Minibinder mutations against the C2 domain of extended synaptotagmin-1

The target is a C2 domain of rat extended synaptotagmin-1.

Target sequence: DAEKLDQVLQWNRGITSRPEPPSAAILVVYLDRAQDLPLKKGNKEPNPMVQLSVQDVTQESKATYSTNCPVWEEAFRFFLQDPRSQELDVQVKDDSRALTLGALTLPLARLLTASELTLDQWFQLSS

Starting binder sequence: MREGESIEEVIRRMRRRRRERARSAPPGRAAYINLDLERLLSRKALEEFREKEPEQFERFVAAQ

Structure prediction before any mutation:
């Protein structure tokens, strides 16, 4: 374990034989809440949860129940090889996973030009 | 960026600021998300990442 930590630090600092190490980063995502999610068939309120993905890594929030304005207040970490070319995919789904309630794809390069490497805002969701 | 901040500390900080976020909601379907990028990796940050997200850490190491 300690050897793996040292290896990642060496890659990030460029002191290994890997040619292009300094792009690695850690992304911290704080998932606060959503609003105006669509109702299900029959005007039933959904049970929202969120799948967050970067490349082949997916992490999930807990489900909320019977609400179109859920509150999660959860945080997640992703290890990024290169934020210049990676994206965060946000899928708000009903707990069944069969119904998408909203989606967002966010190029992580936007963080590289953001003040303090932070984006802290409402994001519109697509269908 | 708050160097060395744990996930629990992130949640605590963001909960403290919740009132400000709620007043700016746009019309339509939306989600409030804070994204924070740590480019200067430290041993402390990596140790916490490995502890809390061991599968992701192992995937990154394996993909190198």
């Amino acid at each position: 374990d300690a050897e793996k930590l040292d290896q990642v630090l060496q890659w990030n600092r460029g002191i290994t034989s890997r040619p292009e190490p300094p792009s690695a980063a850690i992304l911290v995502v704080y998932l606060d809440r959503a609003q105006d999610l669509p109702l299900k068939k029959g005007n039933k309120e959904p049970n929202p949860m969120v799948q967050l993905s970067v490349q082949d890594v997916t992490q999930e929030s807990k489900a909320t129940y019977s609400t179109n304005c859920p509150v999660w207040e959860e945080a997640f970490r992703f290890f990024l090889q290169d934020p210049r070319s990676q994206e965060l995919d946000v899928q708000v789904k009903d707990d069944s996973r069969a119904l998408t309630l909203g989606a967002l794809t966010l190029p992580l390069a936007r963080l590289l030009t953001a003040s303090e490497l932070t984006l802290d805002q409402w994001f519109q969701l697509s269908s | 960026m708050r160097e060395g901040e744990s996930i629990e500390e992130v949640i605590r900080r963001m909960r403290r600021r919740r009132r400000e976020r709620a007043r700016s909601a746009p019309p339509g379907r939306a989600a409030y998300i804070n994204l924070d990028l740590e480019r200067l990796l430290s041993r402390k940050a990596l140790e916490e990442f490995r502890e809390k997200e061991p599968e992701q850490f192992e995937r990154f190491v394996a993909a190198q």

Every structure and every effect on binding described here is a computer prediction, not a measurement.

1. Does the candidate with binder Glu53 to Asn show enhanced predicted affinity over the starting design? No, it is comparable, and the starting design stays. Either side chain in this loop only grazes target Gln59 and Arg77, so the charge probably matters little.

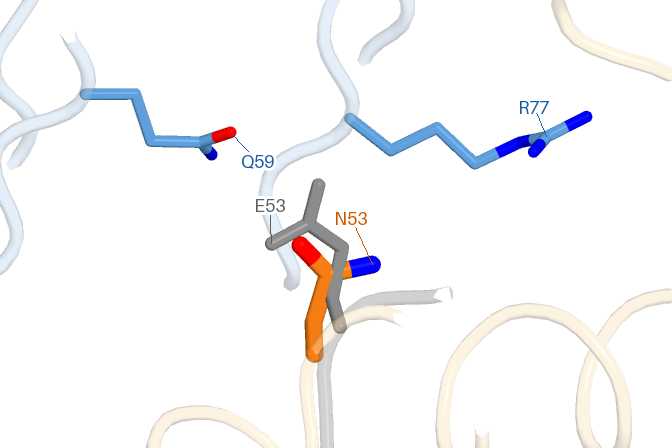
Binder Glu53 (gray) to Asn (orange), with target Gln59 and Arg77 (blue). Here and below, any dashes link polar atoms that lie close in one sampled model; the text follows the consensus of the predictions, so the two can differ.

2. Should I prioritize Asn34 to Pro when choosing which binders to make? Yes, predicted binding rises, and this becomes the best design so far. In the loop between the binder's strands, proline gives up a hydrogen bond to target Asp120 but keeps the backbone bond to target Tyr30 and the packing against both. Its ring may hold the backbone in a shape suited to binding.

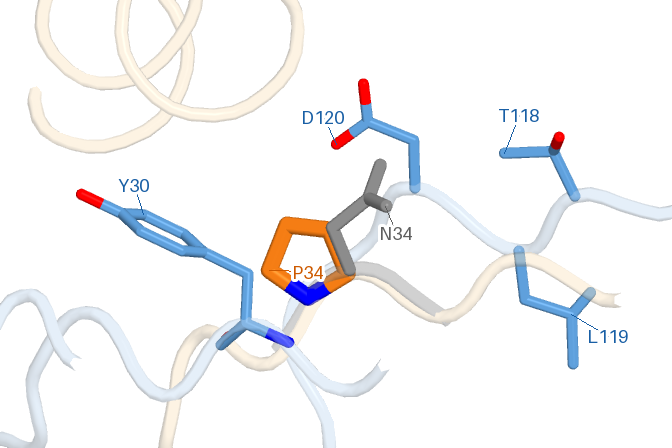
Asn34 to Pro, with target Tyr30, Thr118, Leu119 and Asp120.

3. How does binding shift, if at all, with Arg59 to Ser? It is predicted to shift downward, so arginine stays. This third-helix residue only brushes target Val57, and serine makes no lasting contact. So small a difference does not readily explain the decline.

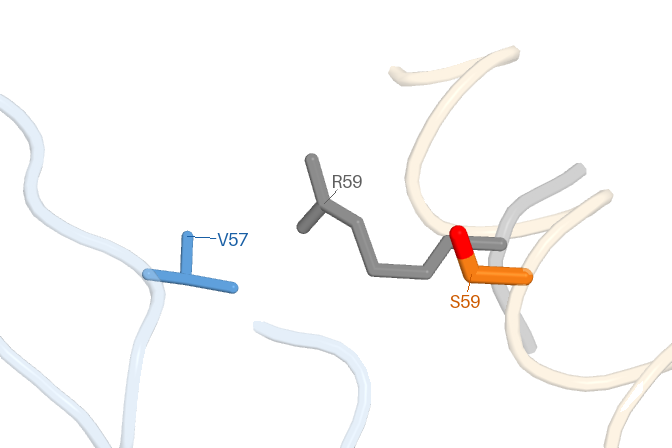
Arg59 to Ser, with target Val57.

4. After Asp36 to Met and Lys52 to Trp, does the binder attach better than before? No, it is predicted to attach less well, and both are dropped. In the second strand, methionine keeps the backbone bond to target Val28 and packs against it, but loses a hydrogen bond to target Thr118. In the second helix, tryptophan extends lysine's contact with target Arg77 to Ile26, Phe78 and Phe79. The lost bond may outweigh the added packing, though either mutation could be responsible.

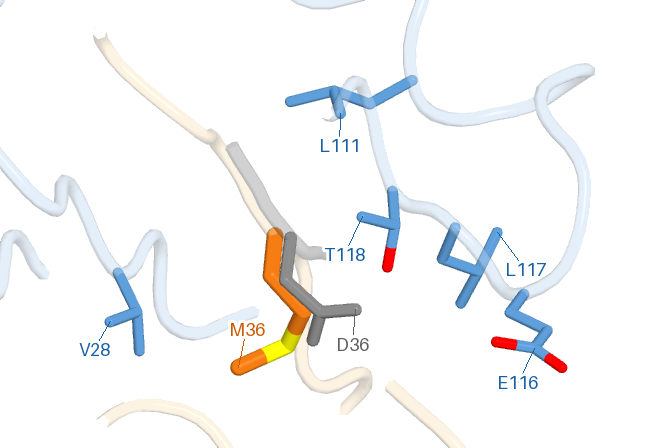
Asp36 to Met, with target Val28 and Thr118.

5. Does the candidate with Ala30 to Glu and Ala63 to Gly show enhanced affinity over the best design so far? No, predicted affinity is greatly diminished, and neither is kept. In the first strand, glutamate retains contacts with target Gln35 and Trp122 and adds Phe123 and Gln124, while binder Pro27 loses its bond to that Gln124. Glycine loses a faint contact with target Gln81. A poorly accommodated charge or a loosened third helix could be the cause.

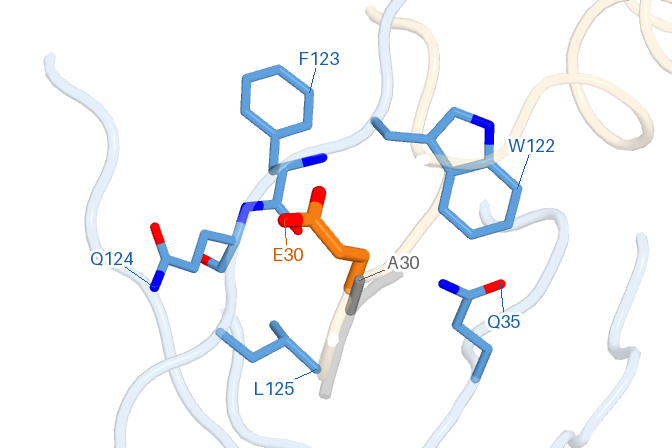
Ala30 to Glu, with target Gln35, Trp122, Phe123 and Gln124.

6. Should I prioritize Leu35 to Asn with Gln56 to Trp? No, pass over the pair, since predicted binding falls sharply. Leucine in the second strand nestles among target Val29, Leu88, Leu106, Leu111 and Leu119, whereas asparagine keeps only the Val29 packing and the backbone bond to Leu119. In the third helix, tryptophan packs against target Phe79 but loses Val57 and a bond to Arg77. A polar amide in a hydrophobic pocket is the likelier problem, although it is not tested alone.

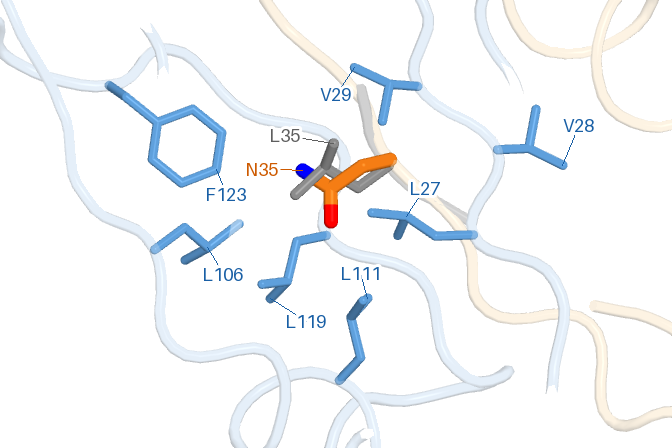
Leu35 to Asn, with target Val29, Leu106, Leu111 and Leu119.

7. Can you tell me how binding shifts with Ile7 to His and Ile11 to Tyr? It shifts downward in the prediction, so both first-helix isoleucines stay. Position 7 trades target Ile26 and Arg77 for Val28 and a backbone bond to Tyr30. Position 11 keeps target Tyr30 and bonds to Asp32, but loses Val28 and Ala75. This largely nonpolar surface may prefer aliphatic side chains to polar rings.

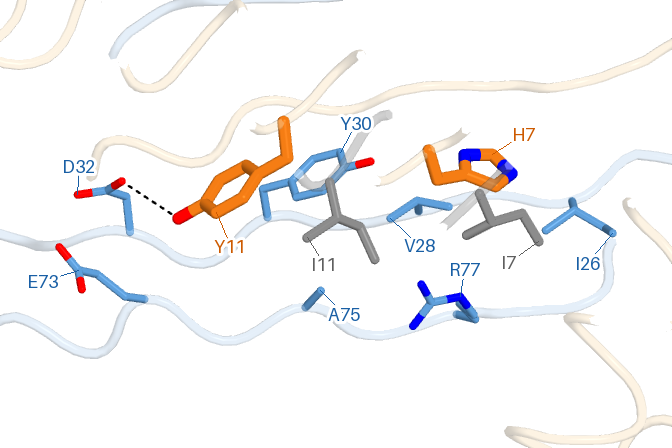
Ile7 to His and Ile11 to Tyr, with target Ile26, Val28, Tyr30 and Asp32.

8. Could you say whether the binder attaches better after Pro34 to Phe? It is expected to attach less well, so proline remains. Phenylalanine preserves the loop's contacts with target Tyr30 and Asp120 and adds Thr118. Proline outperforms both asparagine and phenylalanine, suggesting that backbone restraint matters more here than extra contact.

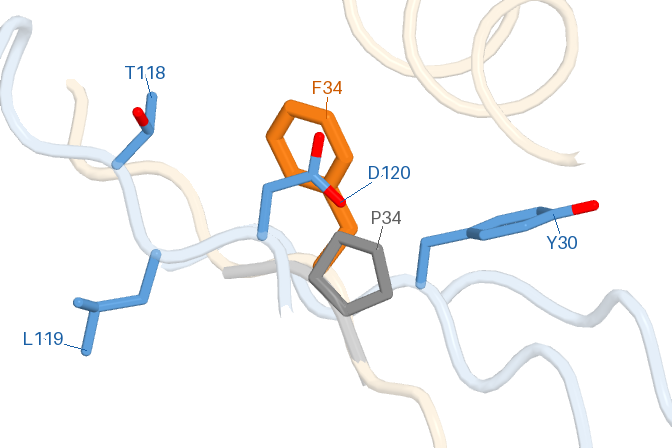
Pro34 to Phe, with target Tyr30, Thr118 and Asp120.

9. Does the candidate with Ala22 to Leu and Phe60 to Ala show enhanced affinity? Yes, predicted affinity is enhanced, and both mutations carry forward. In the first helix, leucine lies against target Arg33, as alanine does. In the third, Ala60 keeps target Phe79 but gives up Val8, Trp11, Ala24 and Gln81. Elsewhere, binder Arg18 and Arg21 gain hydrogen bonds to target Tyr30 and Asp120, respectively. These may help, but neither mutation can be credited alone.

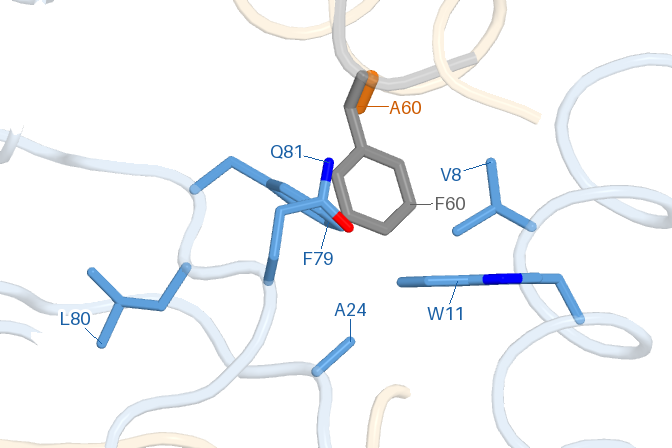
Phe60 to Ala, with target Val8, Trp11, Ala24, Phe79 and Gln81.

10. Should Ala25 to Gly with Lys52 to Glu be a priority? No, predicted binding falls, and the pair is set aside. Glycine nearly loses the loop's contact with target Trp122. Glutamate still rests against target Arg77 and removes a like-charge pairing, but forms no salt bridge. A more flexible loop is one plausible cause.

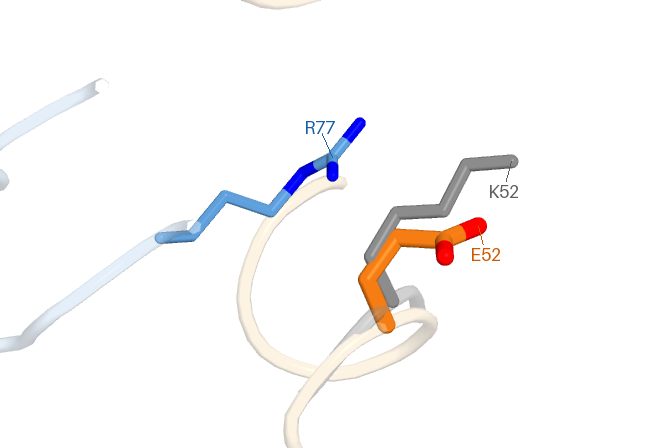
Lys52 to Glu, with target Arg77.

11. How does binding shift, if at all, with Ser42 to Trp? Predicted binding shifts steeply downward, so serine stays. This loop serine lightly touches target Leu9, while tryptophan finds no stable partner. Neighboring binder Leu41 loses target Ala24, Ala25 and Ile26, and binder Leu40 takes over the alanines, suggesting that the bulky ring displaces the loop.

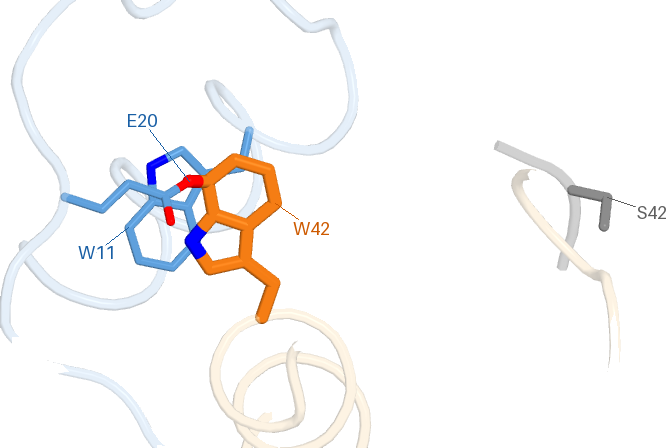
Ser42 to Trp, with target Trp11 and Glu20 and the old binder overlaid on the new pose.

12. After Ala30 to Tyr and Arg39 to Phe, does the binder attach better? No, it is modelled to attach about as before, and neither is adopted. Tyrosine adds packing with target Phe123 and Gln124. In the loop after the second strand, phenylalanine keeps target Leu112 and Leu117 and adds Ser23 and Ala25. Contacts lost by binder Pro27 and Leu41 may cancel these gains.

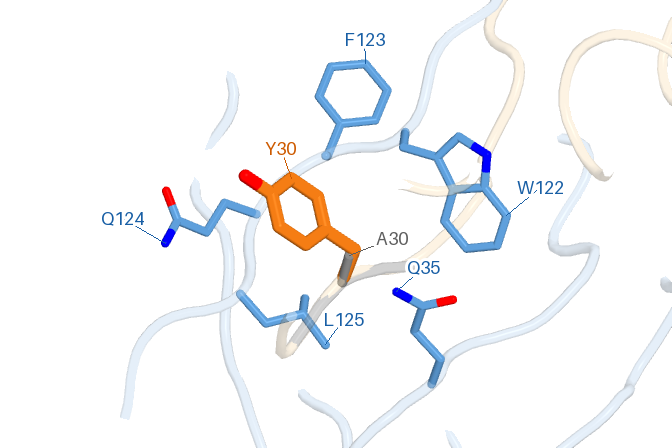
Ala30 to Tyr, with target Gln35, Trp122, Phe123 and Gln124.

13. Does Leu46 to Trp enhance affinity over the best design so far? No, computed affinity is comparable, and leucine remains. From the second helix, tryptophan keeps target Leu5, Val8 and Leu9 and also reaches Asn12, Ile26 and Phe79. There seems to be room for the ring, though losses elsewhere, including bonds to target Glu116, may offset any benefit.

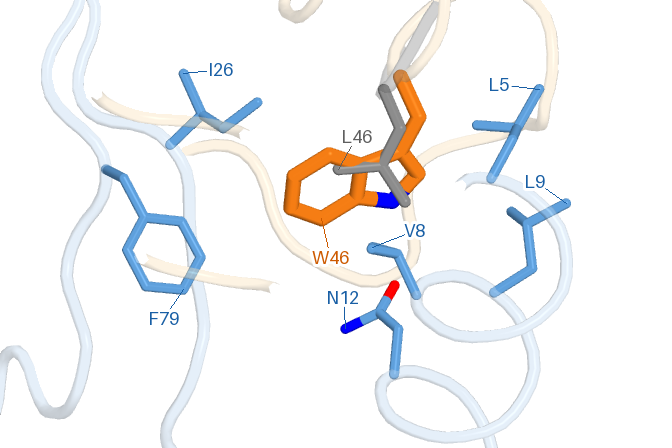
Leu46 to Trp, with target Leu5, Val8, Leu9, Asn12, Ile26 and Phe79.

14. Should I prioritize a candidate with Arg29 to Tyr and Leu37 to Trp? No, predicted binding falls a long way, and both are discarded. The loop arginine packs against target Leu37, Pro38 and Leu125 and bonds to the backbones of Leu101 and Leu125, whereas tyrosine merely skims target Phe123. In the second strand, tryptophan loses target Leu27, Leu111 and the backbone bond to Leu117. Either disruption could account for the fall.

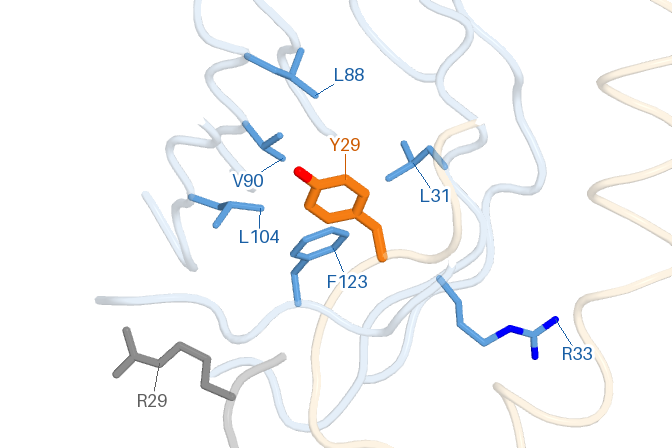
Arg29 to Tyr, with target Leu31, Arg33 and Phe123 and the old binder overlaid on the new pose.

15. Which way, if any, does binding shift with Ile33 to Val? It shows no real shift in the prediction, so isoleucine stays. The shorter side chain, between the binder's strands, loses target Val90 but still meets Leu31 and Phe123, which appears to be enough.

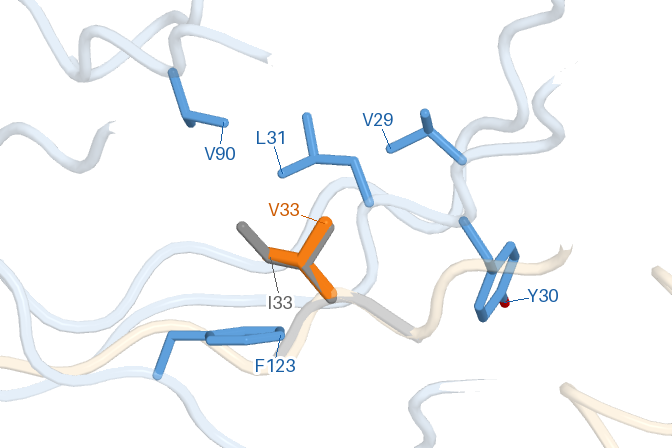
Ile33 to Val, with target Leu31, Val90 and Phe123.

16. Does the binder attach better after Phe49 to Ile? No, it is predicted to attach far less well, so phenylalanine is retained. Its ring reaches from the second helix to target Ile26, Arg77, Phe78 and Phe79, while isoleucine holds none of them. Hydrophobicity alone seems insufficient without the ring's reach and shape.

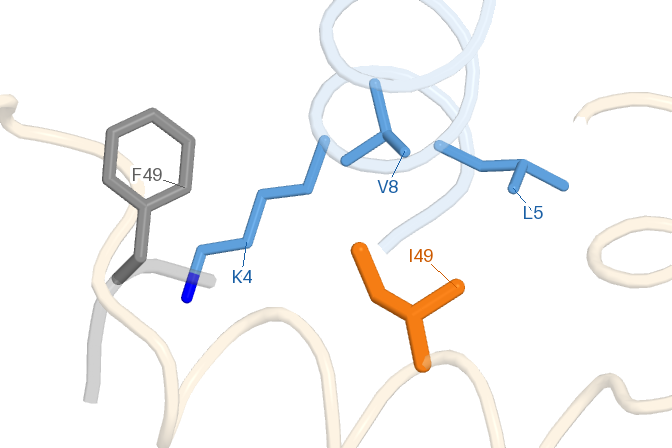
Phe49 to Ile, with target Lys4, Leu5 and Val8 and the old binder overlaid on the new pose.

17. Does the Ala25 to Pro candidate show enhanced affinity? Yes, predicted affinity is enhanced, and the mutation is kept. Both residues rest against target Trp122, and elsewhere binder Leu35 regains packing with target Leu119. Proline probably steadies the loop, which would also fit the decline of the candidate carrying glycine here.

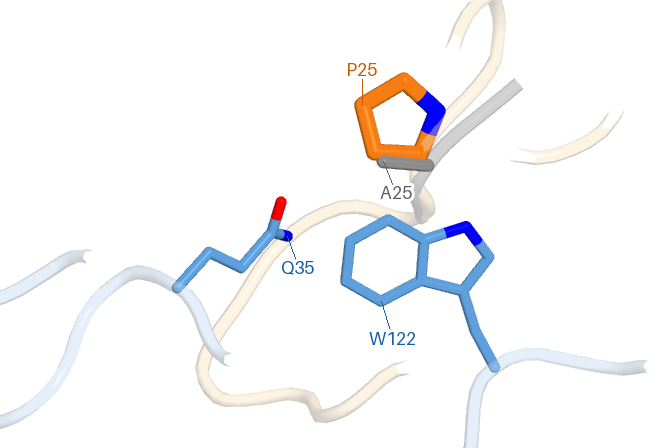
Ala25 to Pro, with target Gln35 and Trp122.

The best design overall combines Ala22 to Leu, Ala25 to Pro, Asn34 to Pro and Phe60 to Ala. It is predicted to bind far better than the starting design, with a confidently modelled interface.

Final binder sequence: MREGESIEEVIRRMRRRRRERLRSPPPGRAAYIPLDLERLLSRKALEEFREKEPEQFERAVAAQ

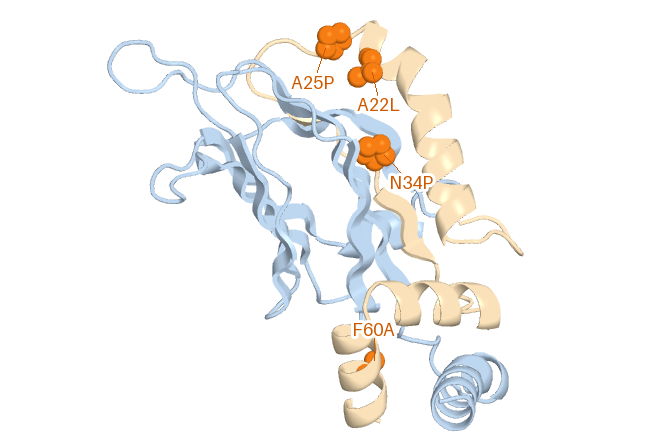
The final complex, with the target pale blue, the binder pale orange and the mutated side chains as orange spheres.

The predictions favor a binder whose residues 29 to 38 pair with the target's backbone. Proline suits binder positions 25 and 34, beside target Trp122 and Tyr30, probably by stiffening the loops. Binder position 49 appears to need a ring like phenylalanine's against target Ile26 and Phe79. Paired mutations suggest, less firmly, keeping the binder's Leu35 and Leu37 in their hydrophobic pockets, Ile7 and Ile11 against the target's strands, and Arg29 and Asp36 for their hydrogen bonds. Binder Leu22 and Ala60 are favored together, while position 33 tolerates valine and position 46 tryptophan.

The predictions discourage tryptophan at binder position 42, serine at 59 and, more tentatively, a polar side chain at 35 or glycine at 25 or 63. Larger side chains that simply touch more of this target do not reliably improve predicted binding.